# Minibinder design against a probable lipoprotein from Tenacibaculum

Target sequence: MKKILILFCSILLFASCSSNEELSSSSSDDLLTRHPWVNSNSEIVEITNHGNLSYNEAKTKIENRLKERDKLKTVLSFKRDGSGKILYPENNTLSDSKFGWLTVPPNKLRLIMSTSAQTLLFEYTVDNSRLSLIFDEEYQYNGILIKYIIKWNFNKQ

Starting binder sequence: SIEADVARIILRELRAGNDPAAREFIEAHKGNPGFRRKLEELTRIISTSDPAERRRLIDEVERALQ

Co-folded model of the target and the binder:
């Protein structure tokens, strides 16, 4: 009996390995789609190029830019069918955007925009209450190219 | 690859029956020559009305992406 059960479970595990991963209650797709996500804050992970600016000058410019973006209270909504929306409920001058999404193992999230050829790739973490997206940005200040890595944080809505 | 990720996103929309969204994504990426064959296959799925044949085509493209 146990030998037959072990073999049967082994066969099911091979056939079900990808579906067990898909059926996990803590899967990232399940967490992403559970509720909308509202931007809470942003963090500088690293400033990778600040040209002729001092580090502190570059940091200040980036922080000011992030504070302005965080004021938008951007909302991300993910649907199980692979669609999603970017919403700006506190800013009447910005239109909603639609995207398609795919989690890419082990820790990447791909987004594609519906109205352009734009694609985005994030490193991400998600749990029941928090979502973080990590990505590179560039910002041109007075002809100086500043490059940095940002952690964009969201709370469940 | 980026092209495979894009194709997988579009296939997910097609599997869910969300053809308007899939067509928007195809249109947005049609200018990429490296993706042209995959976009043609995805467009063919949209044009397929028989549900069984449509499901077979989706499965075929998905397997080709692995």
């Amino acid at each position: 009996m146990k030998k037959i059960l072990i073999l049967f479970c082994s066969i099911l595990l091979f056939a079900s390995c990808s579906s067990n991963e898909e059926l996990s209650s803590s899967s990232s797709d399940d967490l992403l789609t559970r509720h909308p996500w509202v931007n809470s804050n942003s963090e500088i992970v690293e400033i990778t190029n600040h040209g002729n600016l001092s580090y502190n000058e570059a940091k200040t410019k980036i922080e000011n830019r992030l504070k302005e973006r965080d004021k938008l209270k951007t909302v991300l909504s993910f649907k199980r069918d692979g669609s999603g929306k970017i919403l700006y409920p506190e800013n009447n001058t910005l239109s909603d955007s639609k995207f398609g999404w795919l989690t890419v193992p082990p820790n990447k999230l791909r987004l594609i925009m519906s109205t352009s050829a734009q694609t985005l790739l994030f490193e991400y973490t998600v749990d029941n209450s928090r979502l973080s997206l990590i990505f590179d940005e560039e910002y041109q200040y007075n002809g100086i190219l500043i490059k940095y890595i940002i952690k964009w944080n969201f709370n469940k809505q | 690859s980026i092209e495979a990720d894009v194709a997988r996103i579009i296939l997910r929309e097609l599997r869910a029956g969300n053809d308007p969204a899939a067509r928007e994504f195809i249109e947005a990426h049609k200018g990429n020559p490296g993706f042209r064959r995959k976009l043609e296959e995805l467009t063919r799925i949209i044009s397929t009305s028989d549900p069984a044949e449509r499901r077979r085509l989706i499965d075929e493209v998905e397997r080709a992406l692995q």

All structures and effects on binding described here were computed rather than measured, and they may be mistaken.

## The strand surface and its flanking loops

Trial 1 combined Ile9→Met + Phe25→Trp, and the variant was expected to bind far more weakly than the baseline, the starting design. The binder's Ile9, on helix 1, had rested on target Gly100, Trp101, Leu102 and Ile112, while Phe25, on helix 2, covered Phe99, Gly100 and Ile112 through Ser114. The variant could not be placed reliably. A longer chain and a larger ring may have crowded this shared patch, though neither edit could be blamed alone.

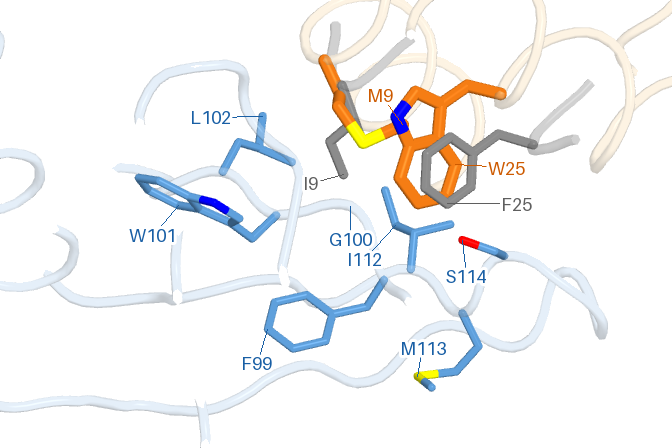
Ile9→Met + Phe25→Trp near target Gly100, Leu102 and Ile112, with old side chains in gray, new ones in orange and target residues in blue. Dashes in these pictures mark polar contacts in a single prediction; the text counts only contacts that most of the models share.

In trial 2, the Ala28→Gln variant showed much poorer predicted binding. The binder's Ala28, on helix 2, had lain against Ser116 in a target loop. With glutamine there was no dependable model of the complex, so the contacts left the loss unexplained. The starting design remained the baseline.

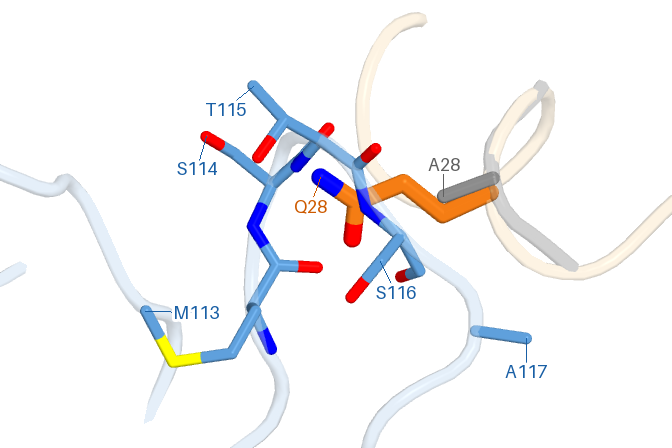
Ala28→Gln, laid onto the earlier pose, beside target Ser114, Thr115 and Ser116.

All told, the Val6→Ala + Glu13→Met variant of trial 3 was predicted to bind far more strongly, and it became the baseline. On binder helix 1, Glu13 had hydrogen-bonded to the backbone of target Ser83 but held its negative charge close to Asp81. Met13 stayed against Ser83 and made a backbone-to-backbone hydrogen bond with Asp81, which also gained a hydrogen bond from the binder's Asn18. Ala6 only grazed target Ile112, where valine had made fuller contact. Relief of charge repulsion was a plausible cause, but the two edits were not tested apart.

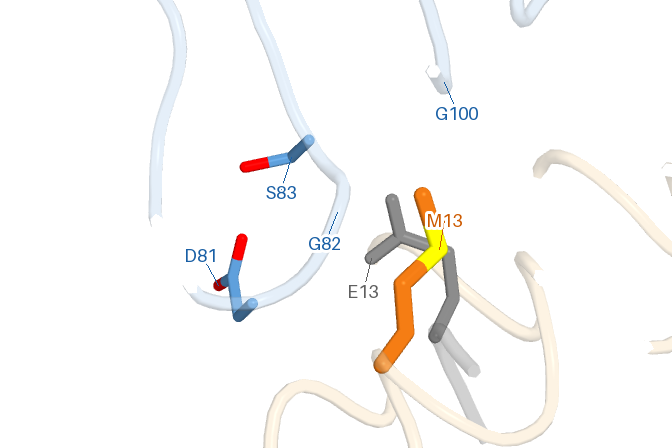
Glu13→Met beside target Asp81, Gly82 and Ser83.

With Arg12→Gln + Met13→Ile, in trial 4, the binder was predicted to bind much less avidly. Its Arg12 had formed a salt bridge with target Asp29, lain along Asp81, Gly82 and Trp101, and hydrogen-bonded to the Trp101 backbone. The variant had no trustworthy placement and was dropped. Glutamine cannot form a salt bridge, and isoleucine branches close to the helix backbone; either change might have disturbed the fit.

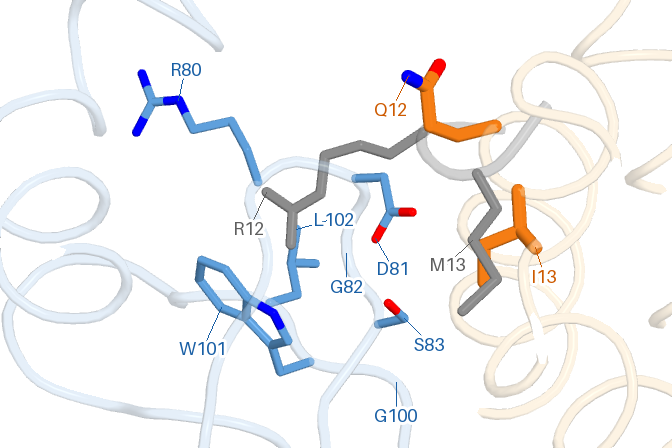
Arg12→Gln + Met13→Ile, laid onto the earlier pose, near target Asp81, Ser83 and Trp101.

In trial 5, Met13→Arg + Glu24→Asp likely made the binder far looser than the baseline. Its Arg13 kept methionine's contacts with target Asp81 and Ser83 and added a hydrogen bond to the Phe99 backbone. On helix 2, however, the shorter Asp24 lost glutamate's salt bridge to target Lys98. The binder's Phe25 left Phe99, and His29 traded contact with Ala117 for a hydrogen bond to the Ser116 backbone. The pair was discarded, its new hydrogen bonds apparently insufficient to offset the losses.

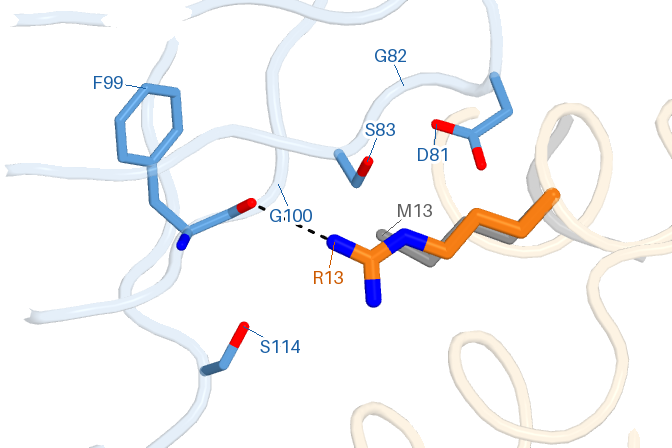
Met13→Arg near target Asp81, Ser83 and Phe99.

## Helix 2 and the loop before it

Trial 6 repeated Ala28→Gln on the newer baseline, and modeling suggested that the binder roughly retained its affinity. Its Ala28 had by then lain against target Thr115, whereas glutamine reached Ser114 and Ser116. The binder's Ile2 picked up Arg110, while Phe25 lost Phe99 and Ser114. The edit was not kept, but the contrast with trial 2 suggested that its effect depended on how the rest of the binder sat.

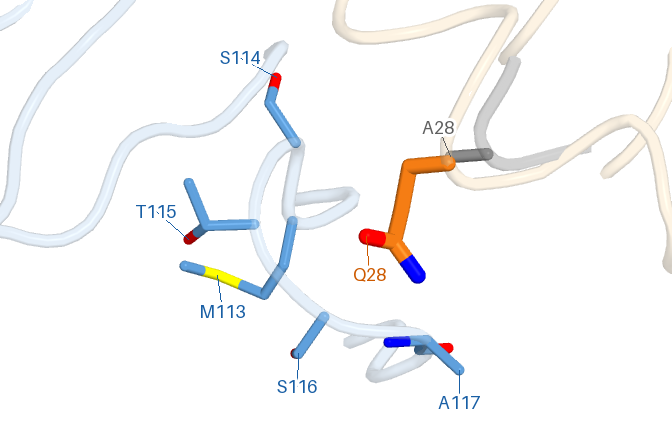
Ala28→Gln alongside target Ser114, Thr115 and Ser116.

For the Glu24→Arg variant of trial 7, binding was expected to be weaker than the baseline's. The binder's glutamate had paired with target Lys98, but arginine merely brushed Lys98 and Ser114. This single edit replaced an attraction with like charges, supporting a role for the salt bridge. Glu24 was retained.

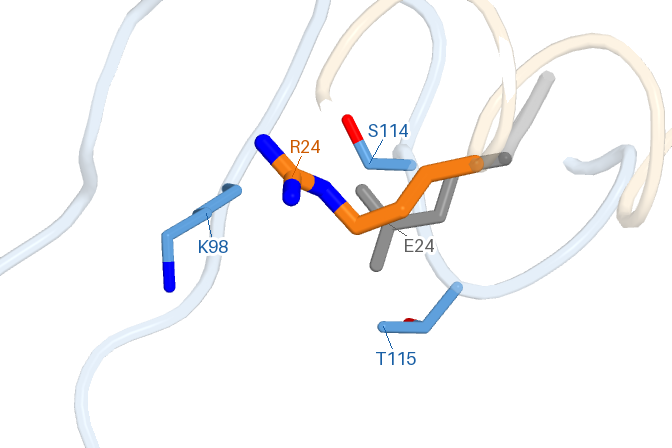
Glu24→Arg near target Lys98 and Ser114.

The Asn18→Ala variant of trial 8 showed poorer predicted binding. Asn18, in the binder loop after helix 1, had hydrogen-bonded to target Asp81; alanine still touched that residue but had no polar side chain to offer. The binder's Phe25 also lost Phe99, while His29 gained a hydrogen bond to the Ser116 backbone. Asn18 stayed, its amide apparently a useful partner for the acidic loop.

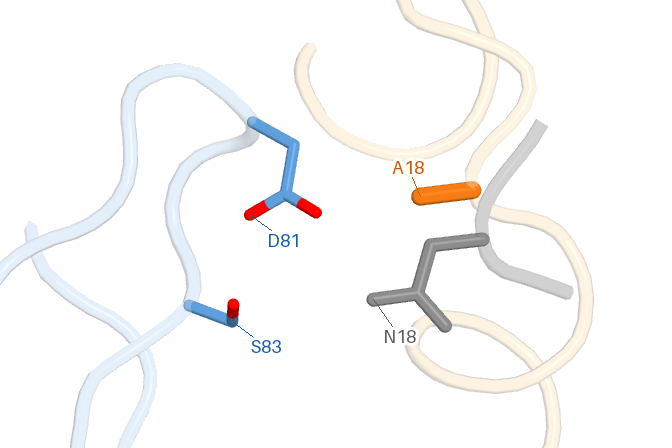
Asn18→Ala beside target Asp81 and Ser83.

Overall, the Phe25→Asp variant of trial 9 was predicted to bind far more weakly and was set aside. The binder's ring had covered target Phe99, Gly100, Ile112 and Ser114, and without it no convincing complex emerged. Glycine leaves a strand's backbone exposed for a nonpolar group to cover. Aspartate would probably cover little of it, and would be costly to strip of water beside Ile112.

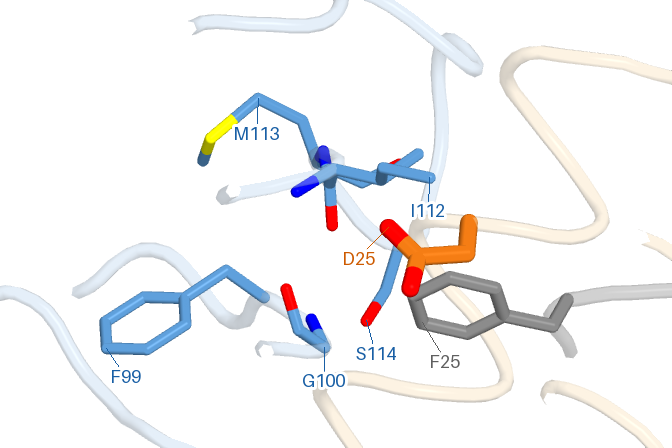
Phe25→Asp, laid onto the earlier pose, over target Phe99, Gly100 and Ile112.

## The face of helix 1

With Ala6→Arg + Met13→Asp, in trial 10, the modeled binder appeared to bind far less avidly. Its Ala6 had been in slight contact with target Ile112, and Met13 had adjoined Asp81 and Ser83. The variant's position was too uncertain to read contacts from, and it was dropped. Aspartate could have restored the repulsion with Asp81, while arginine brought bulk and positive charge toward target Ile112 and Arg110.

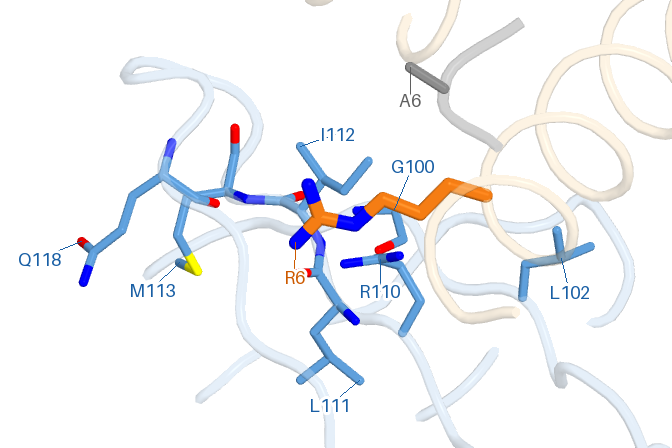
Ala6→Arg, laid onto the earlier pose, near target Leu102, Arg110 and Ile112.

In trial 11, Ile9→Leu likely made for a looser binder than the baseline. Leucine kept target Gly100 and Ile112 and reached Gly82, but gave up Trp101 and Leu102. The binder's Arg8 also left Leu102, and Met13 lost its backbone hydrogen bond with Asp81. Since the two isomers are similarly hydrophobic, the position of the branch probably mattered. Ile9 stayed.

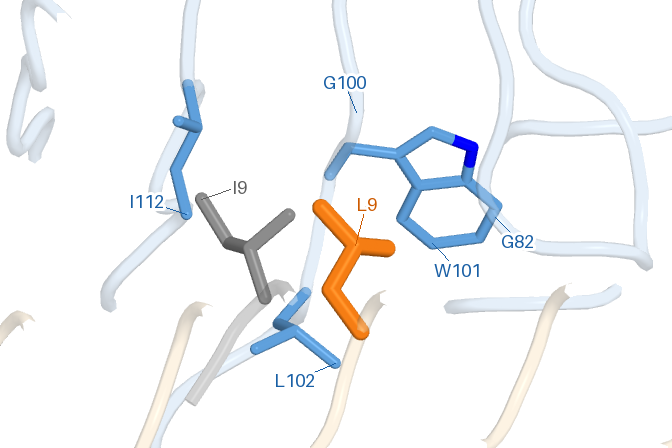
Ile9→Leu among target Gly82, Gly100, Trp101, Leu102 and Ile112.

Modeling of trial 12 suggested that, upon Arg12→Met + Glu62→Asn, the binder lost much of its affinity. No reliable pose was found, and the baseline stood. Methionine could not reproduce the polar links from the binder's Arg12 to target Asp29 and Trp101. Glu62, on binder helix 4, had made no lasting target contact, so position 12 was the likelier cause, although an effect on the binder's own fold could not be excluded.

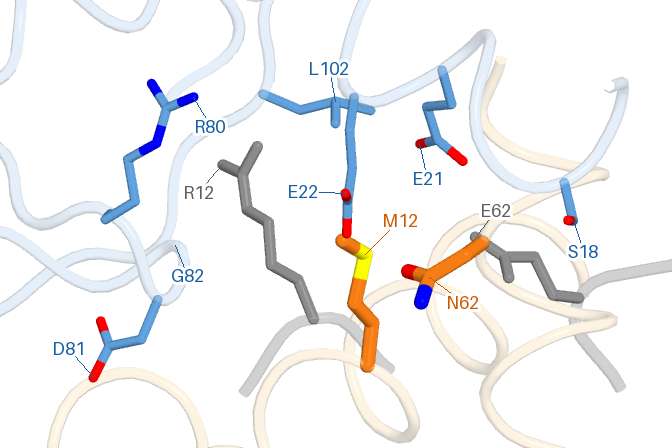
Arg12→Met + Glu62→Asn, laid onto the earlier pose, with target Glu21, Glu22, Asp81 and Gly82 among the residues drawn.

For the Ile2→Val variant of trial 13, binding was expected to be stronger, and it became the baseline. At the start of binder helix 1, isoleucine had contacted target Thr119; valine met both Thr119 and Arg110. Farther along, the binder's Ile10 came to rest on Ile112. Removing one methyl group may have let the helix settle more closely onto the strands.

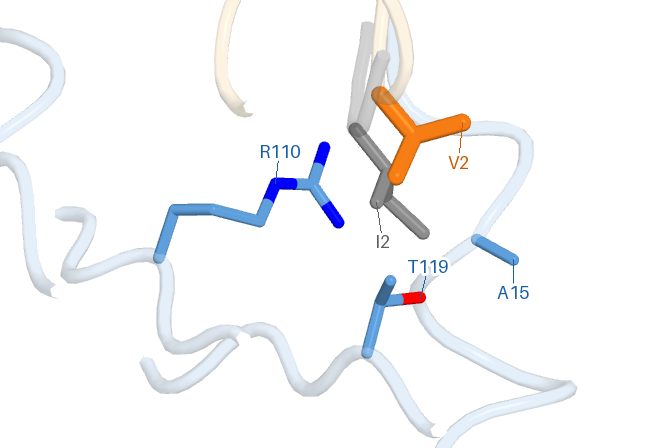
Ile2→Val near target Arg110 and Thr119, with the old binder laid onto the new pose.

The Ser1→Gly + Ile9→Arg variant of trial 14 showed far poorer predicted binding and was not kept. The binder's Ser1 had only skimmed target Arg110, whereas Ile9 filled the patch between Gly100, Leu102 and Ile112. The variant could not be positioned with confidence. A long, charged side chain in that largely nonpolar site was the more plausible cause, though it was not isolated.

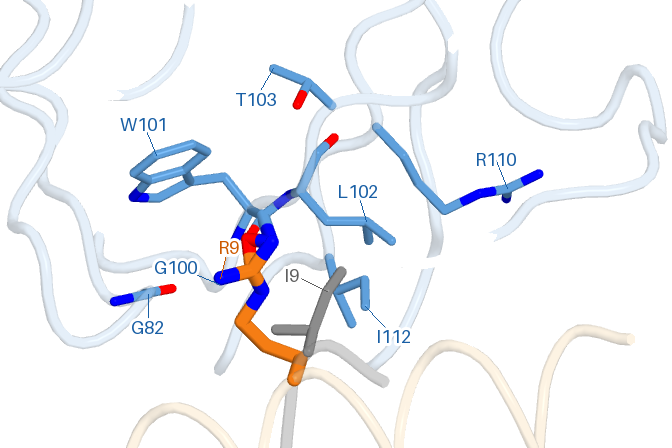
Ile9→Arg near target Gly100, Leu102, Arg110 and Ile112.

## Both helices and the rim of the site

On balance, the Arg12→Tyr + Glu24→Gln variant of trial 15 was predicted to bind far more weakly. The edits removed the binder's charged partners for target Asp29 and Lys98; Glu24 had also been hydrogen-bonding to Ser114. No credible pose remained, and the pair was dropped. Losing salt bridges on both helices may have been too costly, or the tyrosine ring may have fitted poorly.

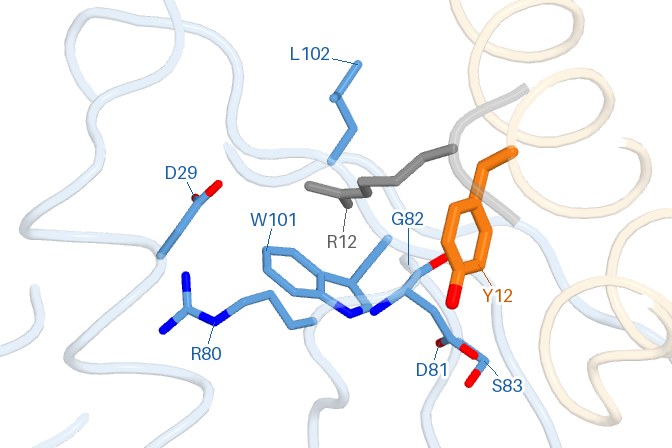
Arg12→Tyr, laid onto the earlier pose, near target Asp29, Asp81 and Trp101.

With Arg12→His + Phe25→Ile, in trial 16, the binder was predicted to bind about as avidly as before. Its His12 gave up target Asp29, Gly82 and Trp101, but stayed against Asp81 and hydrogen-bonded to the Arg80 backbone. Ile25 kept only Ser114 from the ring's broad footprint. The binder's His29 gained a hydrogen bond to the Ser116 backbone, while Ile10, Met13 and Glu24 each lost an interaction. The contacts did not explain the even result. Although not adopted, the pair suggested that neither Arg12 nor Phe25 was indispensable.

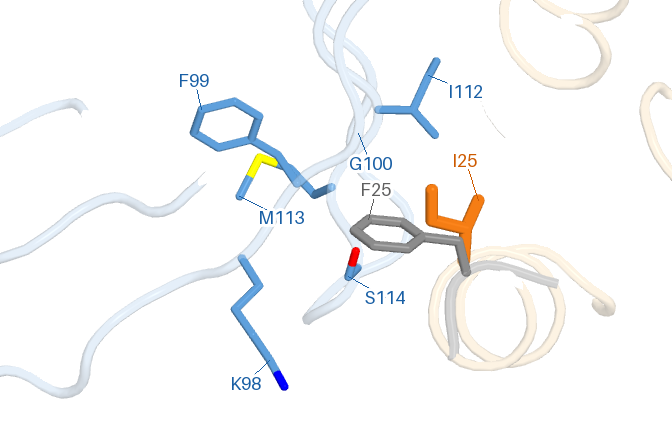
Phe25→Ile near target Phe99, Gly100, Ile112 and Ser114.

In trial 17, Val2→Asp + Ala28→Tyr likely left the binder looser than the baseline. Its Asp2 replaced valine's nonpolar contacts with a salt bridge to target Arg110 and a hydrogen bond to Thr119. Tyr28 kept alanine's contact with Ser114 and added Thr115. These gains did not account for the outcome, though polar links at an exposed rim often repay little of the cost of displacing water. Neither edit was kept.

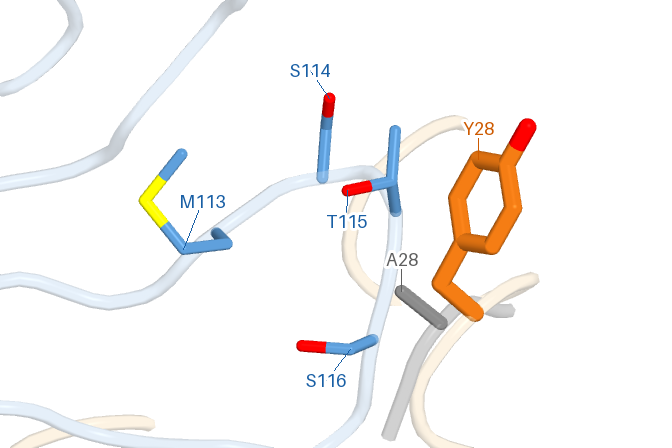
Ala28→Tyr beside target Ser114 and Thr115.

For trial 18, modeling suggested that the binder's affinity was about unchanged upon Val2→Ala + Ala6→Ser. Its Ala2 made only glancing contact with target Arg110 and Thr119, and Ser6 likewise with Ile112 and Thr119, while His29 gained a hydrogen bond to the Ser116 backbone. This end of helix 1 seemed to tolerate small side chains, but the baseline was unchanged.

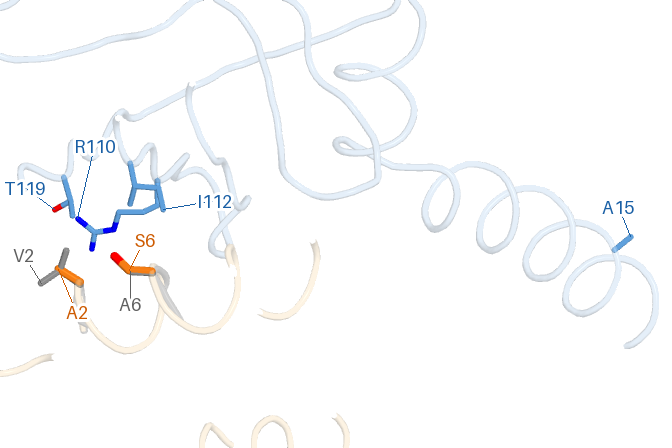
Val2→Ala + Ala6→Ser near target Arg110, Ile112 and Thr119.

For the Ile9→Phe + His29→Asn variant of trial 19, binding was expected to be far weaker than the baseline's. The binder's Phe9 kept target Gly100, Trp101 and Ile112 but lost Leu102. His29, on helix 2, had lain against Ile112 and Ala117 and hydrogen-bonded to the Met113 backbone; asparagine held none of these. The binder's Ala6 and Ile10 also left Ile112, and Arg12 left Gly82. The ring may have propped helix 1 away as helix 2 lost its hold, and the pair was dropped.

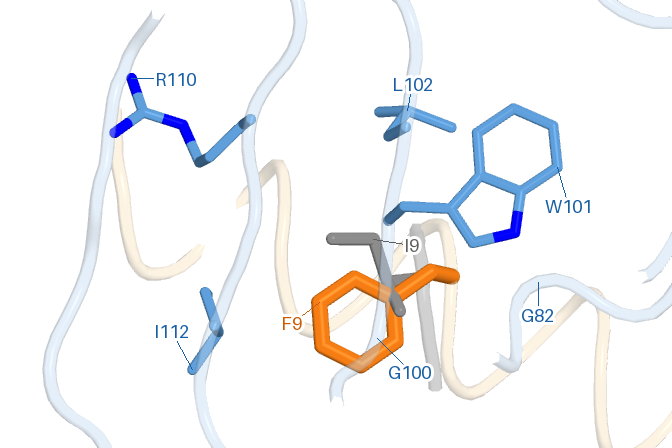
Ile9→Phe among target Gly100, Trp101, Leu102 and Ile112.

## The resulting design and the target's preferences

The best design came from trial 13 and carried Ile2→Val + Val6→Ala + Glu13→Met. It was predicted to bind far more strongly than the starting design, with a confidently modeled interface.

Final binder sequence: SVEADAARIILRMLRAGNDPAAREFIEAHKGNPGFRRKLEELTRIISTSDPAERRRLIDEVERALQ

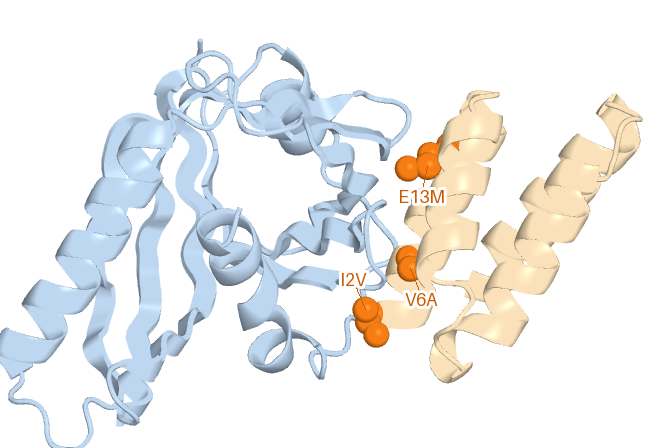
The final complex, with the target in pale blue, the binder in pale orange and side chains that differ from the start as orange spheres.

The predictions favored nonpolar cover over the target strands around Gly100, Leu102 and Ile112. Binder Ile9 sat at the center, where even leucine fared worse. Phe25 supplied broad cover beside it; aspartate there was heavily penalized, while isoleucine was tolerated alongside His12. Binder Ile10 and His29 completed the surroundings of Ile112, and small residues suited positions 2 and 6, with valine preferred to isoleucine at 2. Enlarging Ala28 brought no predicted benefit in any trial.

Around that center, the predictions favored matched polar partners: binder Glu24 for target Lys98, Asn18 for Asp81, and Arg12 for Asp29 and the Trp101 backbone. Binder Asp5 also paired with target Arg110, but was never varied. Uncharged methionine was the favored residue at binder position 13, though it was introduced only together with Ala6. Overall, the models argued against an acid near target Asp81, a base facing Lys98, and added charge or bulk over the central patch.